# Editing a nanobody against an IPExxxVDY family protein

The target is an IPExxxVDY family protein from Elizabethkingia.

Target sequence: MEIFSIITNEQDILTKFDEFIYIYPKIKFSSKDEDTAYFTNFNDGRNEIYYHFKVENLEEIRFNYSESDITFLEKEFGSDFYIIDLQYRNEDIVKELLYDFNTYLSTNYHNYSDKKIIYNHPIKGFVKKL

Starting nanobody: EVQLVESGGGVVQPGRSLRLSCAASGFRFSIHVMHWVRQAPGKGLEWIGWIDWDDNTNYNPSLKSLVTISRDDSTNTLYLQMNSLRAEDTAIYYCARPSGFYPRGRLKYWGKGTLVTVSS

Here is the predicted structure of the unmutated complex.
Amino acid sequence: MEIFSIITNEQDILTKFDEFIYIYPKIKFSSKDEDTAYFTNFNDGRNEIYYHFKVENLEEIRFNYSESDITFLEKEFGSDFYIIDLQYRNEDIVKELLYDFNTYLSTNYHNYSDKKIIYNHPIKGFVKKL
Amino acid sequence: EVQLVESGGGVVQPGRSLRLSCAASGFRFSIHVMHWVRQAPGKGLEWIGWIDWDDNTNYNPSLKSLVTISRDDSTNTLYLQMNSLRAEDTAIYYCARPSGFYPRGRLKYWGKGTLVTVSS
Repeated sequence: MEIFSIITNEQDILTKFDEFIYIYPKIKFSSKDEDTAYFTNFNDGRNEIYYHFKVENLEEIRFNYSESDITFLEKEFGSDFYIIDLQYRNEDIVKELLYDFNTYLSTNYHNYSDKKIIYNHPIKGFVKKL
Repeated sequence: EVQLVESGGGVVQPGRSLRLSCAASGFRFSIHVMHWVRQAPGKGLEWIGWIDWDDNTNYNPSLKSLVTISRDDSTNTLYLQMNSLRAEDTAIYYCARPSGFYPRGRLKYWGKGTLVTVSS
């Protein structure tokens, strides 16, 4: 299983992602517990996507990142930000979901522009574009 | 509700082994990293190690030769095996879970702990 993260200091991005993932037609909500929502791939019903979000402080997560990554995140966001974590087996579904989320934002978020999103890709690390 | 309940503590003679258990409920245990942490009397928290969903482990270097962390996803149970116990291993032992999926970060959920006393 892999983890893909969306990192932003914009609460509106977090809110929009939460709206989007529950209505996204290529996955189906299955259940949730206290802090994690479980989805299945609509087409095969077997591939699960686990969704969690949190507010994080950079100092509390420092050891998860290299010093260069810490410098980058501090420059981009400062000390506090939102993390959306997706845990999954099927990379192609997550890539498609993230592409469609960007379209959702541009279509359904009035005055959306210049919002900072950083992706933490399991292989590529921090990237500004998918 | 996330719950973590440690068990298996007690009084044990030096040089003996002990296995602690942590029963998890209220979340899908099999997808989360789990930690063990201890606190000796009058001292700060000491991190022991973590285990992920693929049974990869990472240990505090000072404890690596003395401990083994394992998990049983079919029973939602985390284990800590401790060998060659010494008086300095006397502590309250906690299991904990991070706030997200990464192995490191703030430990959000904690058990109440189980006391291990190593008495000569």

All structures and binding effects described here are computed predictions, not experimental measurements.

## The CDR3 and CDR1 contacts

What does Y109G, at the end of the binder's CDR3, do to the complex?

It is predicted to destabilize it relative to the starting design, the first baseline. Y109 hydrogen-bonds to target D35, and glycine has no side chain to do likewise. That loss may be the cause, but the edited binder cannot be placed reliably, so its contacts are unknown.

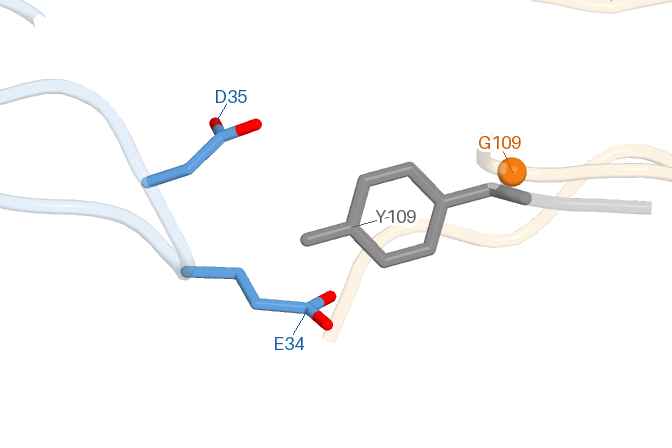
Y109G is shown with the old side chain in gray, the new residue in orange, and target E34 and D35 in blue. Each close-up shows one of several predicted models, with close polar atoms joined by dashes; a bond that most other predictions lack is treated as absent in the text.

How does I31F in CDR1 compare with the baseline?

This variant is expected to be a weaker binder. I31 rests against target M1 and Y50 while its backbone hydrogen-bonds to target Q87. No dependable structure emerges with phenylalanine, whose ring may be the wrong shape for this hydrophobic patch.

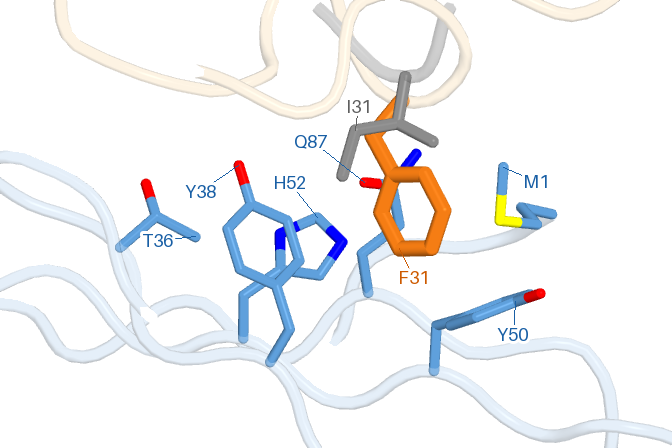
I31F is shown with target M1, Y38, Y50 and Q87.

What follows from G100D in CDR3?

A much weaker binder is expected. G100 only grazes target H52, K54 and D85. The variant's placement is uncertain, but aspartate could crowd the site, repel D85 or restrict a turn that needs glycine.

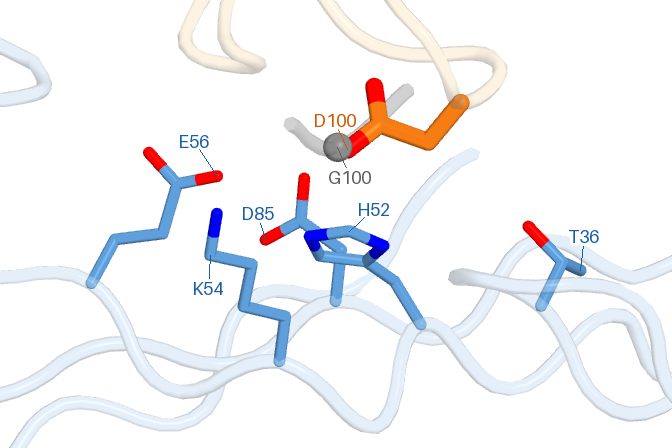
G100D appears with target H52, K54, E56 and D85.

How does R97S, at the base of CDR3, fare?

It is predicted to destabilize the complex greatly. R97 forms a salt bridge with target D35, which short, neutral serine cannot replace. This is the likely cost, though no trustworthy pose is available to check it.

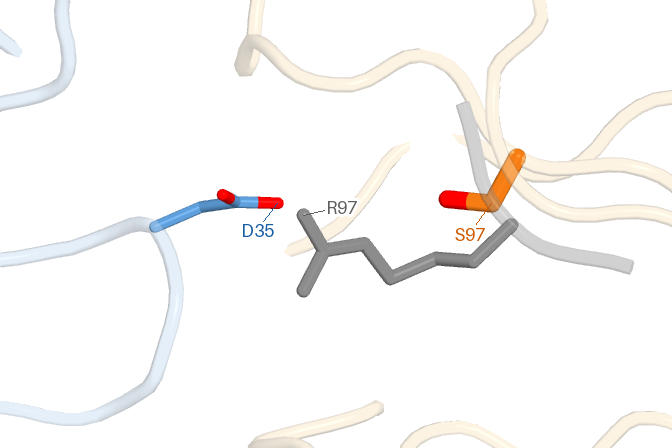
R97S is shown beside target D35.

Does G105P in CDR3 change predicted binding?

Hardly, and the baseline stays. G105 brushes target E60, F63 and N64, whereas proline packs against F63. Binder P103 gains a backbone hydrogen bond to target N64, and binder R104 pairs with target E56 but nears the like charge of target K54. Hydrogen bonds from binder R28, S99 and Y102 to target D33, H52 and N120, respectively, disappear. Gains and losses may cancel.

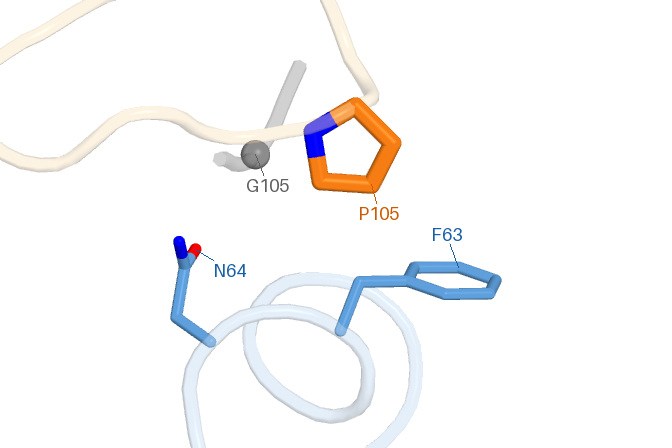
G105P is shown with target F63 and N64, the old binder laid onto the new pose.

What happens with the charge reversal R97E?

The design is expected to be a weaker binder. An acid replaces the salt-bridge partner of target D35, again suggesting that positive charge matters here. Without a reliable pose, contacts cannot explain why serine fares worse than glutamate.

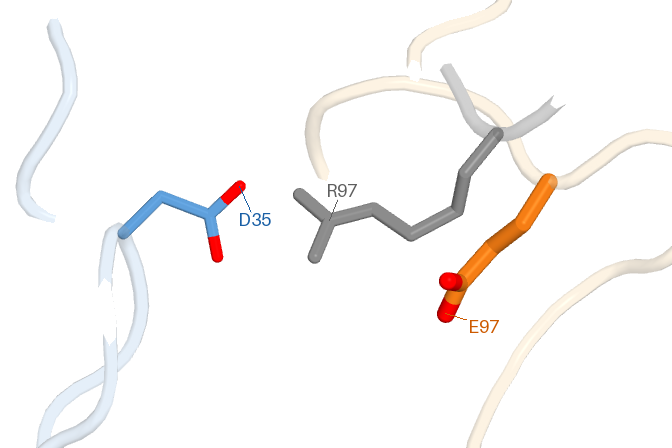
R97E is shown beside target D35.

What does a larger ring, F27W in CDR1, bring?

Predicted stability is about the same, and the edit is dropped. F27 lightly touches target D33 and Y38. Tryptophan packs against D33, but covering an acidic side chain apparently adds little.

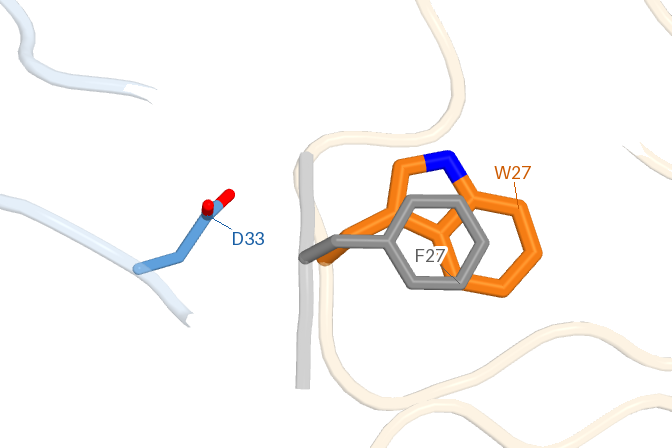
F27W appears next to target D33.

How does the complex respond to F101Y in CDR3?

The edit is predicted to destabilize it. F101 nestles among target I3, T36, Y50, H52, D85 and Q87, all on strands. The tyrosine variant has no clear pose; perhaps its added hydroxyl lacks room or a suitable partner.

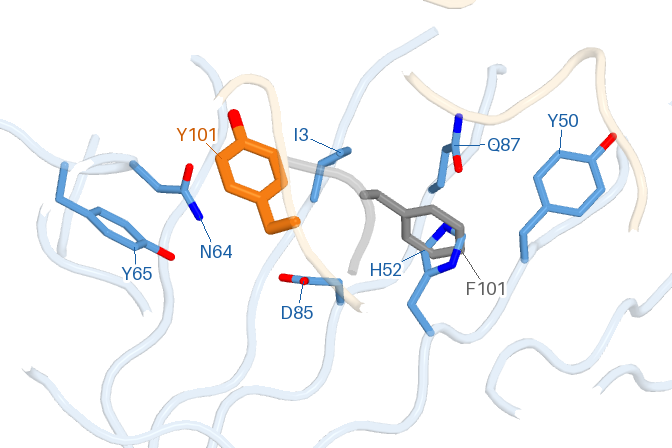
F101Y is shown among target I3, Y50, H52, D85 and Q87.

What is the effect of R106G in CDR3?

The result is expected to be a weaker binder. R106 lies against E60 on a target helix. Glycine removes that side chain and may loosen the loop, though the new arrangement is unresolved.

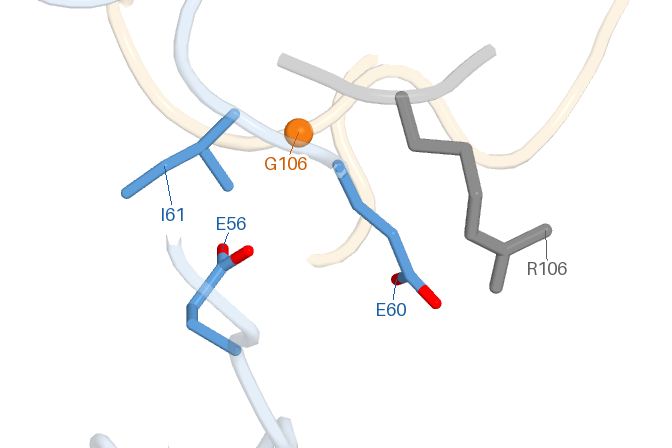
R106G appears with target E56, E60 and I61.

## CDR1 against the target's strands

Where does H32R leave the design?

It is expected to be a stronger binder and becomes the baseline. H32 scarcely reaches target T36, while arginine hydrogen-bonds to it and forms a salt bridge with target D35. Its length and positive charge probably suit this acidic loop. Elsewhere, binder Y109 gains a hydrogen bond to target E34, and binder R28 loses a backbone hydrogen bond to target D33.

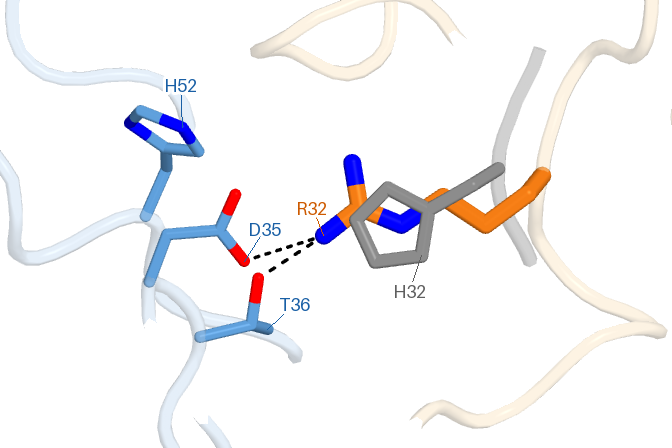
H32R is shown with target D35, T36 and H52.

With R32 in place, what does I31L do?

This step is predicted to destabilize the complex. Leucine keeps the contacts with target M1, Y50 and Q87 and adds target Y38, while binder R28 gains a hydrogen bond to target S31. However, binder V2 loses its backbone hydrogen bond to target E34, and binder F101 its packing against target T36. Together with I31F, this suggests that isoleucine's shape matters beyond its hydrophobicity.

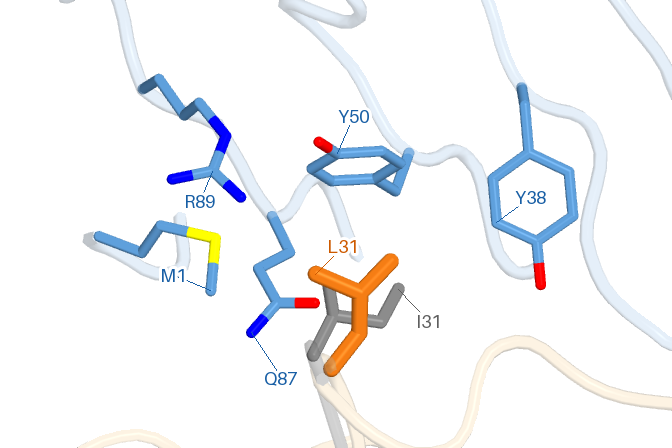
I31L appears with target M1, Y38, Y50 and Q87.

How does R28I compare with the baseline?

A weaker binder is expected. R28 lies along target Y38 and Y50 and forms a salt bridge with target E48. Isoleucine retains the packing and backbone hydrogen bond with Y38 but loses Y50 and E48, so both reach and charge probably count.

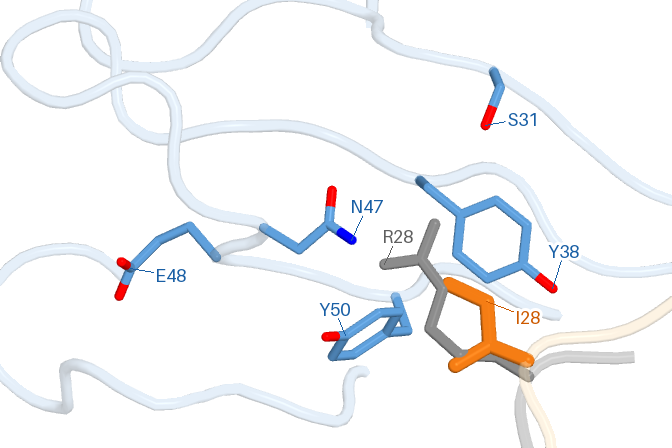
R28I is shown with target Y38, E48 and Y50.

## CDR3 between the target's strands and helix

What comes of Y102R?

It is predicted to stabilize the complex greatly and joins H32R in the baseline. Like tyrosine, arginine packs against target I3 and N64 and hydrogen-bonds to target S5. It adds a hydrogen bond to target Y65 and a salt bridge with target D85, a plausible source of the gain. Nearby, binder F101 and R104 gain packing against target Y51 and N64, respectively, and the backbones of binder R106 and target E60 form a hydrogen bond.

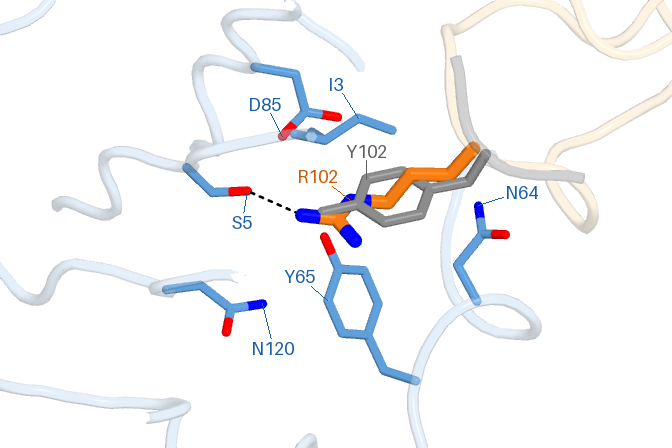
Y102R appears among target I3, S5, N64, Y65 and D85.

And what of F101N, next door?

This variant is expected to be a far weaker binder. Phenylalanine's broad packing across the strands shrinks to contact with target H52 and a hydrogen bond to target Q87. Hydrogen bonds from binder S99 to target E56 and binder R106 to target E60 also vanish. Taken with F101Y, this suggests that the site prefers a large, wholly nonpolar side chain.

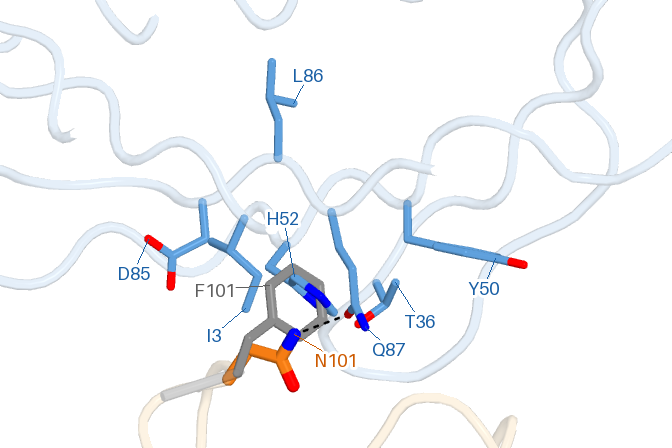
F101N is shown among target I3, T36, Y50, H52 and Q87.

How does G105S affect the complex?

It is predicted to stabilize it and is carried forward. In the baseline, G105 makes a backbone hydrogen bond to target N64; serine hydrogen-bonds to N64 through its side chain. A small polar group may anchor the loop in a way that proline, tried on an earlier baseline, cannot.

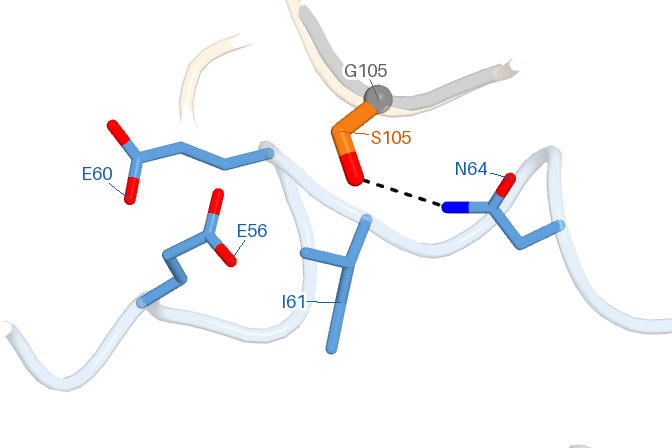
G105S appears with target E56, E60, I61 and N64.

## The CDR2 edge

What difference does N56D make?

Predicted binding is essentially unchanged, so N56 stays. Neither asparagine nor aspartate keeps a lasting contact with the target, which probably explains why the added charge matters little.

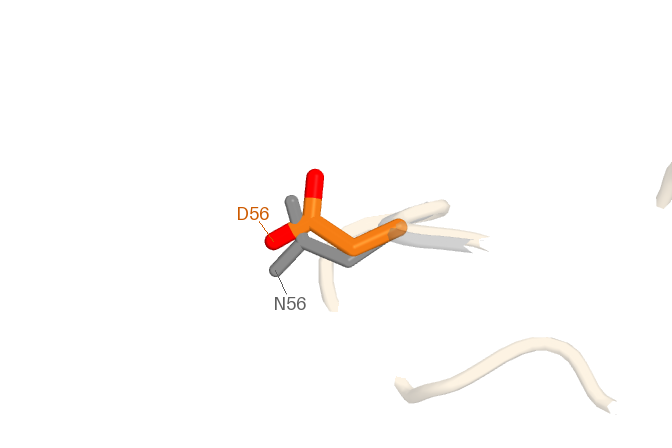
N56D is shown with no target residue close enough to draw.

## What this target wants from a binder

The best design carries H32R+Y102R+G105S and is expected to be a far stronger binder than the starting nanobody, with a confidently modelled interface.

Final sequence: EVQLVESGGGVVQPGRSLRLSCAASGFRFSIRVMHWVRQAPGKGLEWIGWIDWDDNTNYNPSLKSLVTISRDDSTNTLYLQMNSLRAEDTAIYYCARPSGFRPRSRLKYWGKGTLVTVSS

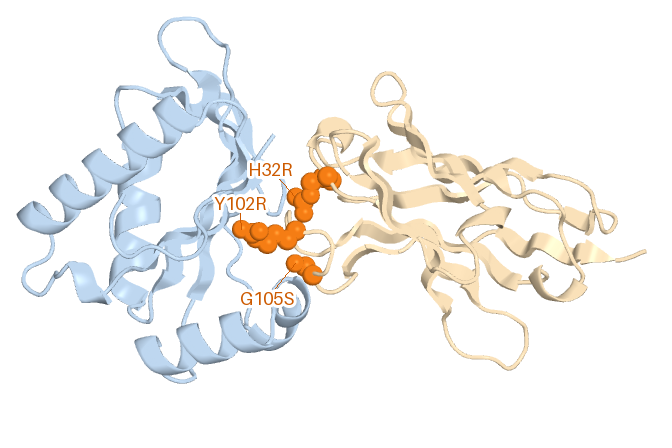
The whole complex shows the target in pale blue, the binder in pale orange, and the H32R+Y102R+G105S side chains as orange spheres.

The predictions favor a closely fitted hydrophobic center on the target's strands. Binder F101 covers the patch around target I3, Y50 and H52, and binder I31 meets target M1 and Y50. Binder W53, never edited, adds packing against target M1 and I3.

Around that center, they favor binder arginines that reach target acids: R28 to E48, R32 and R97 to D35, R102 to D85, and R106 to E60. They also favor glycine at binder position 100, serine at 105 facing target N64, and tyrosine at 109, which ends up against target E34.

They disfavor removing those arginines, placing an acid at binder position 97 or 100, stripping the side chain from 109, making 101 more polar, or swapping isoleucine at 31 for leucine or phenylalanine. Extra packing at binder position 27 or 105 brings no predicted gain.